A lysine on a helix of the target, a glutaredoxin family protein from Sphingomonadales, reaches into the antibody Fv and pairs with an aspartate. All structures and binding effects here are computational predictions, and none was measured experimentally.

Target sequence: MMPATTPEILIYSTATCPDCRALKAWLTSRGLAWTEKDMSDPAIMAEAKMRTGVRVAPITLVGDQIFHGTFASQKPRLVEALGLADAV

Starting Fv: VH: EVQLVESGGDLVKPGGSLKLSCAASGFTFKDYLMSWVRQTPDKRLEWVATILNILSYTYYPDTVKGRFTISRDNAKNTLYLQMSSLKSEDTAMYYCTRDPLYPSDSDEDRPYWGQGTSVTVSS VL: NIMMTQSPSSLAVSAGEKVTMNCKSSQSLYNEVLKKDLLAWYQQKPGQSPKLLIYWDLKRASGVPDRFTGSGSGTDFTLTISSVQTEDLAVYYCHQDDDTPRSTFGGGTKLEIK

In silico complex, binder last:
């Protein structure tokens, strides 16, 4: 997934976060790349709060859109935001 | 000195609409997340809305989601709350607040509250 | 959502008496990354907006007398006023924002001075 028009995906995560692992595994299965910032560093946690208003992992940014909560709760909205859902 | 001054509170009927304003001064408004918090007649405090400083992204509790819209005009140092489909349980004093990263007593991190503006929703 | 329960809902004491009030959260407020319990206390005097009293790490805000002390951890927190003064007439609220973007206040404890 290297087209210039692909939205950038940024994930704020922690190493011991099961939802973070599920999210990354799912993105990999869809051929999508991401950048990751580790909130186990207090400075990164402060950055996440300033940028997104949230400090609980996982936090996913797709361009200007912010998704937070469990992977299960994020997935339907991420599918739509990334253009992965079938149009009916 | 940091000041937050709310206005626009009124008596409205159920189902009505109202727009609140909060004039900010004494700090770099565009650098801060801003929120509305309300105090109901039984003195309970309830968070109502937050708006980010950079990405005009907004957050709401389920109790007001879909009915309330927070917005800001950084050029005018003004925060807004547009309320629609008002219910009697929306009766409260509405406070404009500065939402710091880490609450403390420093000017950069100190939470500030306005004096509030009163909204009454009654038949 | 994190529920915050304060007790008692009100109390009345004479000036000079010691007062304690409690705040309990439905889940731990301890943040492993920040190494702090993310709990604050606010004081709201009659006719005024809330004012920060105790912030994270149980520290007193500037200008708050040392008779005010925060204690506790995890889910159970206490505000103590060692010798109540007449100007301490207020409602006291605990507050958390550990589950951002949501923030939650306790129901308040009203302190009256006889």
């Amino acid at each position: 997934m290297m087209p210039a028009t692909t939205p950038e995906i940024l994930i704020y995560s922690t190493a011991t976060c099961p939802d973070c692992r599920a999210l990354k595994a799912w993105l990999t299965s869809r051929g999508l790349a991401w950048t990751e910032k580790d909130m186990s560093d207090p400075a990164i946690m402060a950055e996440a709060k300033m940028r997104t208003g949230v400090r609980v992992a996982p936090i996913t940014l797709v361009g200007d859109q912010i998704f937070h909560g469990t992977f299960a709760s994020q997935k339907p909205r991420l599918v739509e935001a990334l253009g992965l859902a079938d149009a009916v | 000195e940091v000041q937050l001054v709310e206005s626009g509170g009124d008596l409205v009927k159920p189902g009505g609409s109202l727009k609140l304003s909060c004039a900010a001064s004494g700090f770099t408004f565009k650098d801060y997340l801003m929120s509305w918090v309300r105090q109901t007649p039984d003195k309970r405090l309830e968070w109502v809305a937050t708006i980010l400083n950079i990405l005009s992204y907004t957050y709401y509790p389920d109790t007001v989601k879909g009915r309330f819209t927070i917005s800001r005009d950084n050029a005018k140092n003004t925060l807004y709350l547009q309320m629609s489909s008002l219910k009697s349980e929306d009766t409260a004093m509405y406070y404009c607040t500065r939402d710091p990263l880490y609450p403390s007593d420093s000017d950069e991190d100190r939470p500030y509250w306005g004096q509030g503006t009163s909204v009454t929703v009654s038949s | 959502n994190i529920m915050m329960t304060q007790s008692p809902s009100s109390l009345a004491v004479s000036a000079g008496e010691k007062v304690t009030m409690n705040c309990k959260s439905s889940q731990s407020l301890y943040n492993e990354v920040l190494k702090k319990d993310l709990l604050a206390w606010y004081q709201q005097k009659p006719g005024q907006s809330p004012k920060l009293l105790i912030y994270w790490d149980l520290k007193r805000a500037s200008g708050v007398p040392d008779r005010f002390t925060g204690s506790g951890s995890g889910t159970d927190f206490t505000l103590t006023i060692s010798s109540v003064q007449t100007e301490d007439l207020a409602v006291y609220y605990c507050h958390q924002d550990d589950d951002t973007p949501r923030s939650t206040f306790g129901g308040g404890t009203k302190l009256e001075i006889k």

Numbering is sequential along each chain and follows no antibody scheme. Binder residues are marked heavy or light; all others are the target's. Each mutant is made from the parent, the best design so far.

Initially, that lysine, Lys49, forms a salt bridge with heavy Asp99, as Arg55 does with light Asp97. CDR-H2 lies against Thr52 and the stretch from Asp64 to Ile66, while CDR-L1 covers the area around Pro42 and Met45.

The predicted verdict on light L38Y with light D98L is essentially unchanged binding. Light Tyr38 in CDR-L1 turns a marginal contact with Arg55 into packing and a hydrogen bond, and light Leu98 in CDR-L3 settles against Val56. Packing lost elsewhere, at Lys49 and His68, may offset these gains. Neither edit is kept.

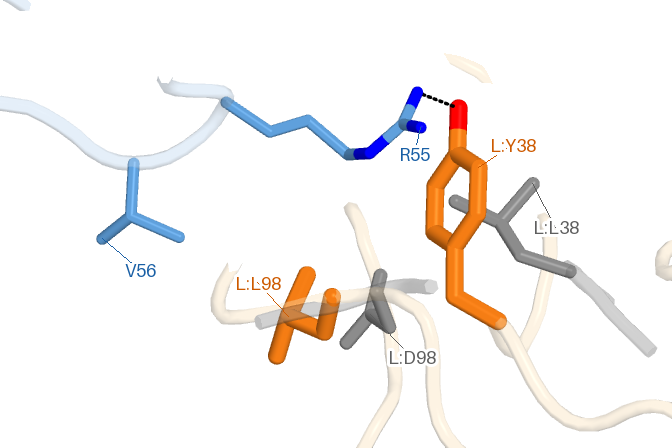
Light L38Y and D98L are shown beside target Arg55 and Val56, with old side chains gray, new ones orange and target residues blue. These views use one predicted model apiece and draw its polar contacts as dashes; the description keeps to bonds found in a majority of the models.

Given heavy Y57W and light D97Y, the mutant is expected to fall far short of the parent in binding. Heavy Tyr57 in CDR-H2 hydrogen-bonds to the Ile66 backbone, and light Asp97 in CDR-L3 pairs with Arg55. The edits remove both hydroxyl and charge, a plausible cause, though the mutant cannot be placed reliably.

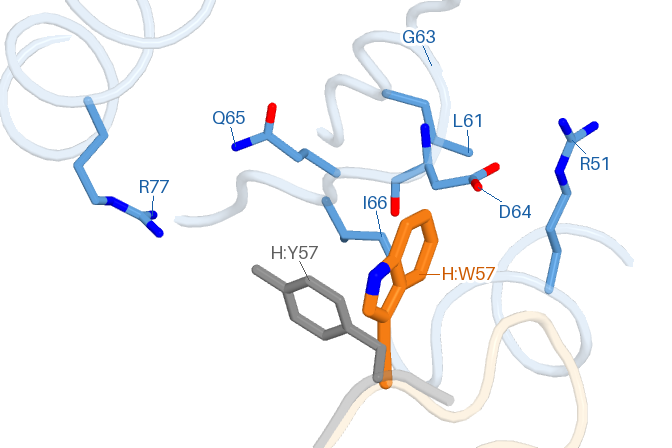
Heavy Y57W is laid onto the parent's pose near target Asp64, Gln65 and Ile66.

For heavy L33E with heavy Y57W, the predicted binding outlook is strongly negative. No dependable complex emerges. Tryptophan again displaces the tyrosine bonded to Ile66, which makes it suspect, but a new charge in CDR-H1, where heavy Leu33 grazes Lys49 and Met50, may also contribute.

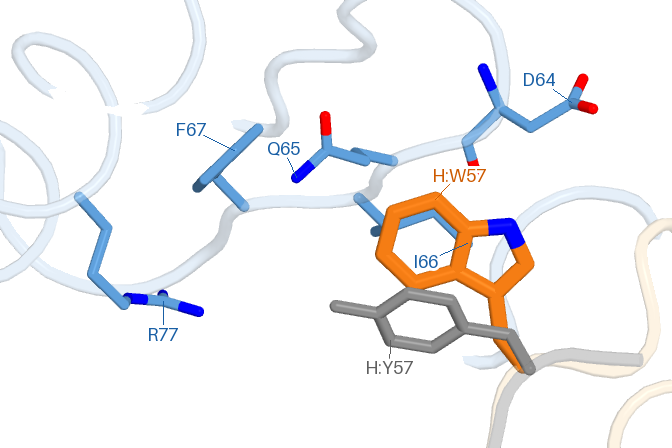
Heavy Y57W is overlaid on the parent's pose beside target Gln65, Ile66 and Phe67.

The computed verdict on heavy L52P with heavy I54Y is improved binding. In CDR-H2, proline extends the leucine's Thr52 contact to Arg51, and tyrosine brushes Arg51 and Asp64 where isoleucine has no lasting contact. Between them, heavy Asn53 gains packing and a main-chain hydrogen bond with Met50, suggesting a loop better shaped to the helix end. Both edits enter the parent.

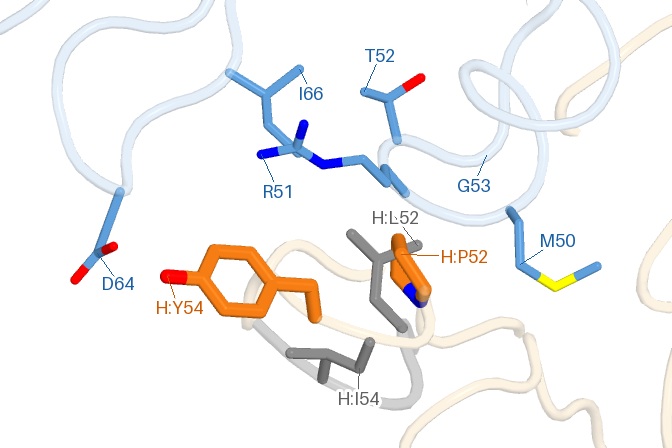
Heavy L52P and I54Y appear with target Met50, Arg51, Thr52 and Asp64.

With heavy D99E and light L34H, binding is expected to drop well below the parent's. The edits lengthen the CDR-H3 partner of Lys49 and put a more polar ring in place of the CDR-L1 leucine resting on Pro42 and Met45. Without a trustworthy pose, the cause stays open.

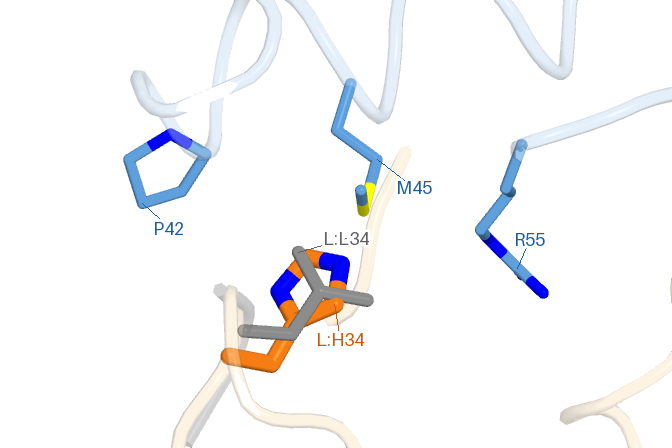
Light L34H is superimposed on the parent's pose near target Pro42 and Met45.

Heavy N53T with heavy P100G has a positive predicted binding outlook. Threonine keeps the main-chain bond to Met50, though not the asparagine's packing. Glycine in CDR-H3 comes just within reach of Met50, and neighboring heavy Asp99 now packs there, perhaps because removing proline relaxes the loop. Both edits are carried forward.

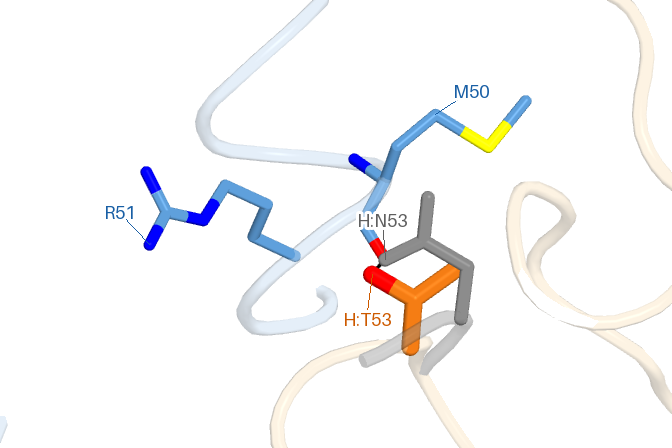
Heavy N53T is shown with target Met50 and Arg51.

On this new parent, the predicted verdict on heavy D99E with light L34H is reduced binding. Histidine retains the contacts with Pro42 and Met45. Glutamate keeps the Lys49 salt bridge but loses the packing on Met50, so the shorter acid may fit better, although neither edit is tested alone.

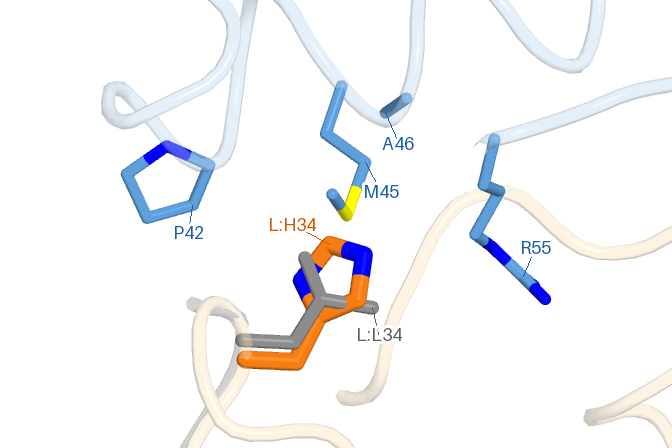
Light L34H appears beside target Pro42, Met45 and Ala46.

Given heavy Y32M and heavy P52L, the mutant is expected to bind far more weakly than the parent. Methionine in CDR-H1 gives up a faint Met50 contact, and leucine holds Thr52 but not Arg51. Heavy Thr53 and heavy Tyr54 lose their main-chain bonds to Met50 and Arg51, consistent with proline organizing this loop.

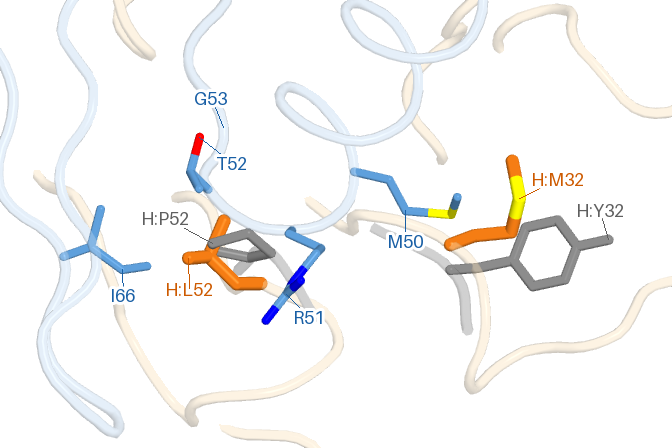
Heavy Y32M and P52L are shown with target Met50, Arg51 and Thr52.

For heavy L55G with heavy Y57N, the modelled binding outlook is positive. Asparagine gives up the tyrosine's His68 contact but keeps packing on Ile66 and hydrogen-bonds to its backbone. Glycine replaces a leucine that by now has no stable contact, and may let CDR-H2 approach the strand, since heavy Ser56 gains a main-chain bond with Asp64. This mutant becomes the parent.

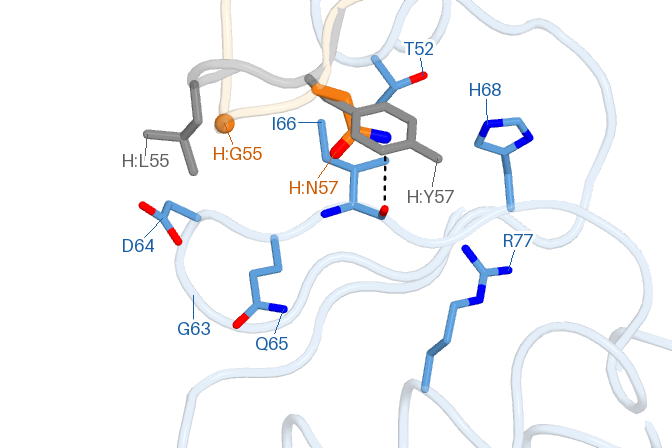
Heavy L55G and Y57N appear with target Asp64, Ile66 and His68.

The predicted verdict on heavy P52L with heavy N57K is greatly reduced binding. The edits remove the proline lying against Arg51, Thr52 and Gly53 and exchange the short amide bonded to Ile66 for a long, charged chain. Either could unseat CDR-H2, but the pose is too uncertain to tell.

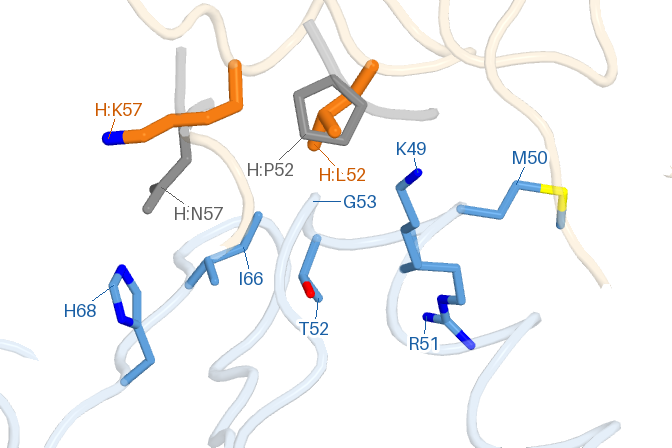
Heavy P52L and N57K are shown with target Arg51, Thr52, Gly53 and Ile66.

With heavy P52L and light P101Q, the mutant is expected to trail the parent in binding by a wide margin. Glutamine in CDR-L3 replaces glancing contacts with hydrogen bonds to His68 and the Thr52 backbone. However, leucine loses Gly53, and CDR-H2 loses bonds to the Arg51 and Ile66 backbones, which apparently matter more.

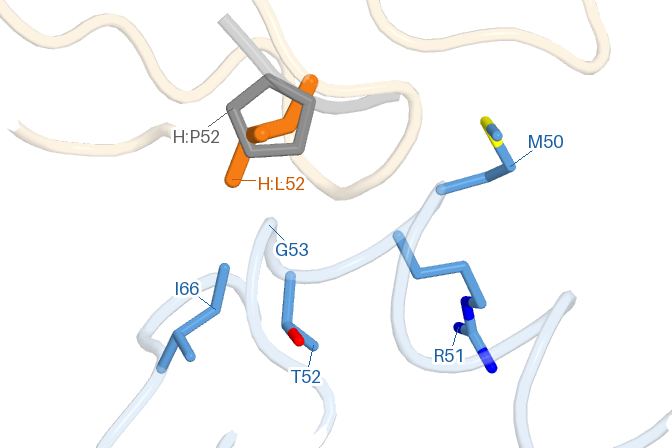
Heavy P52L appears beside target Arg51, Thr52 and Gly53.

Heavy Y59Q with light T100M has a strongly negative predicted binding outlook. Glutamine in CDR-H2 loses the tyrosine's packing and hydrogen bond at Thr52. Methionine in CDR-L3 still meets Lys49 but leaves Val54 and Arg55, and lacks threonine's hydroxyl for bonding to the Gly53 backbone.

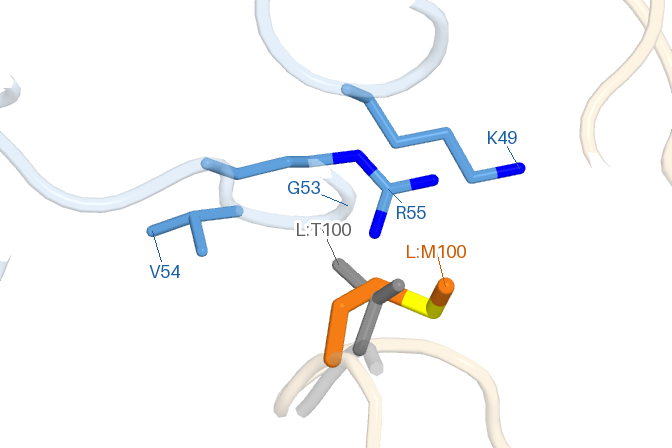
Light T100M is shown with target Lys49, Gly53, Val54 and Arg55.

The computed verdict on heavy Y59L with heavy G100Y is much weaker binding. Leucine contacts Gly53 instead of bonding to Thr52, and the CDR-H2 bonds to Asp64 and Ile66 disappear. The new tyrosine only skims Met50, as glycine does, so its bulk offers no evident compensation.

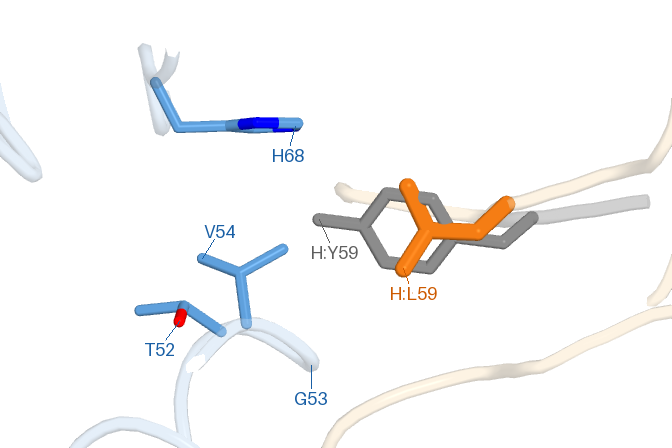
Heavy Y59L appears with target Thr52, Gly53 and Val54.

Given heavy D31E and heavy S56A, the mutant is expected to roughly equal the parent in binding. Either acid in CDR-H1 scarcely reaches Met50. Alanine preserves serine's bond to Asp64, which runs between main chains and needs no hydroxyl. The parent is retained.

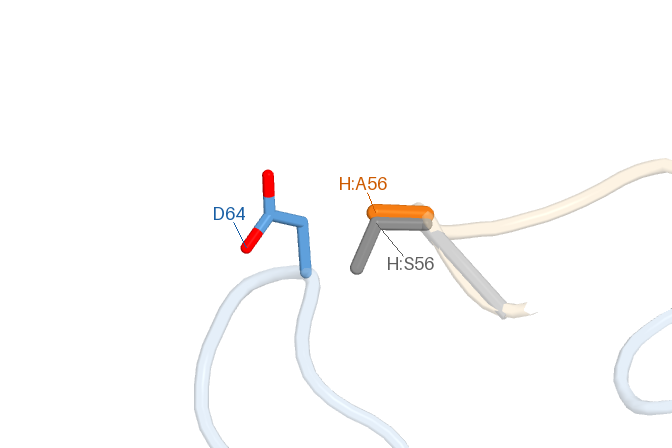
Heavy S56A is shown beside target Asp64.

For heavy Y59F with light L38F, the predicted binding outlook is negative. Light Phe38 packs against Arg55 more fully than leucine does. Heavy Phe59 trades Thr52 for Gly53 and Val54, and the CDR-H2 bonds to Asp64 and Ile66 again vanish, suggesting that the tyrosine hydroxyl helps hold the loop in register.

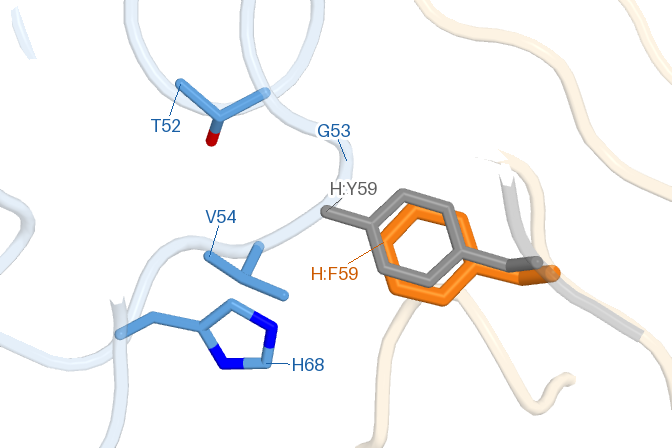
Heavy Y59F appears beside target Thr52, Gly53 and Val54.

With heavy T53W and light N31W, binding is expected to fall far below the parent's. Heavy Thr53 fits closely against Met50, while light Asn31 in CDR-L1 sits at the fringe of Met45 and Arg55. The large indoles may lack room, but no reliable pose confirms this.

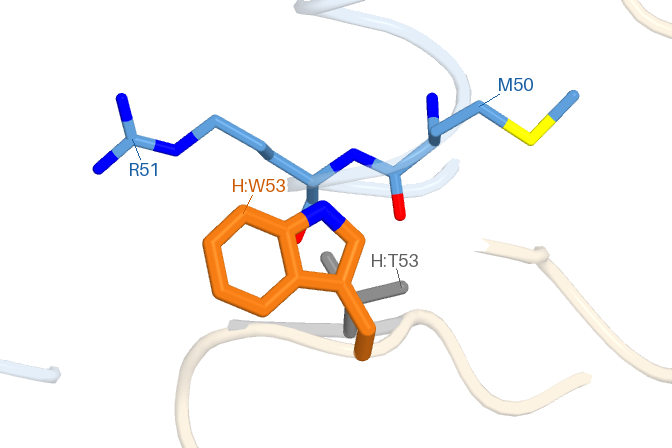
Heavy T53W is shown with target Met50 and Arg51.

Heavy L33A with light D97Q has a sharply negative modelled binding outlook. Alanine loses the leucine's packing on Lys49 and Met50, and neutral glutamine forfeits salt bridges to Lys49 and Arg55. The bridge from heavy Asp99 also disappears, leaving Lys49 without its acidic partners.

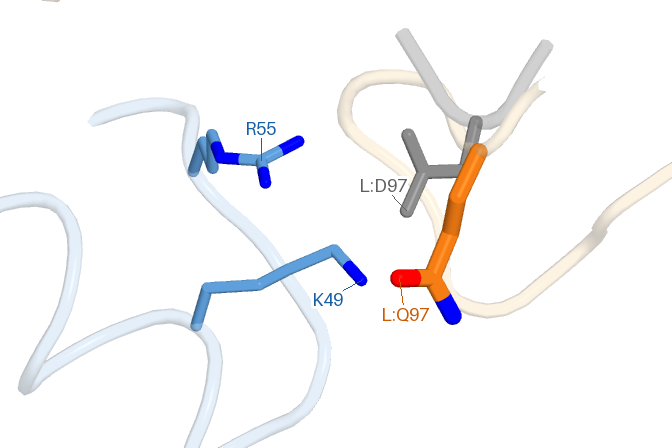
Light D97Q appears with target Lys49 and Arg55.

The best design overall carries heavy L52P, N53T, I54Y, L55G, Y57N and P100G, with the light chain unchanged. Its interface is confidently modelled, and it is predicted to bind far better than the starting Fv.

Final Fv: VH: EVQLVESGGDLVKPGGSLKLSCAASGFTFKDYLMSWVRQTPDKRLEWVATIPTYGSNTYYPDTVKGRFTISRDNAKNTLYLQMSSLKSEDTAMYYCTRDGLYPSDSDEDRPYWGQGTSVTVSS VL: NIMMTQSPSSLAVSAGEKVTMNCKSSQSLYNEVLKKDLLAWYQQKPGQSPKLLIYWDLKRASGVPDRFTGSGSGTDFTLTISSVQTEDLAVYYCHQDDDTPRSTFGGGTKLEIK

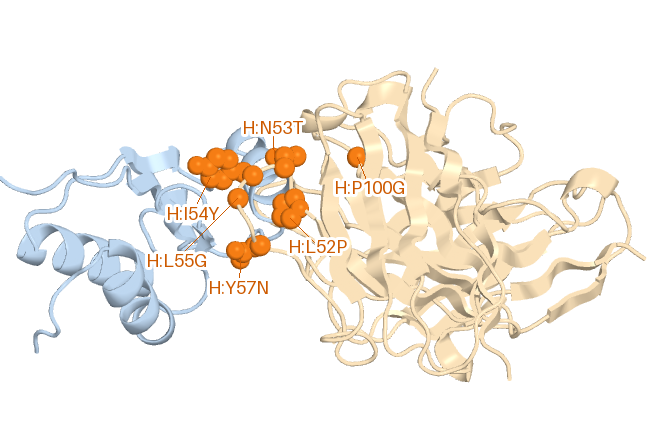
The final complex shows the target in pale blue and the binder in pale orange, with side chains that differ from the start as orange spheres.

The predictions favor a binder that meets Lys49 and Arg55 with short acids, heavy Asp99 and light Asp97, and covers the helix with nonpolar surface. Heavy Leu33 and heavy Leu101 lie on Met50, while heavy Tyr102, light Val33 and light Leu34 gather around Pro42.

They also favor hydrogen bonds to the target's exposed backbone. In CDR-H2, this means proline at heavy 52, compact threonine at 53, tyrosine at 54 reaching Leu61 and Ile66, glycine at 55 and a short amide at 57. Hydroxyls on heavy Tyr59 and light Thr100 suit the backbone of Thr52 and Gly53. Heavy 31 and 56 tolerate conservative changes.

Because the edits come in pairs, individual preferences remain inferences. Within that limit, the predictions argue against restoring leucine at heavy 52, placing tryptophan at heavy 53 or 57, replacing heavy Tyr59 or removing the charge of light Asp97.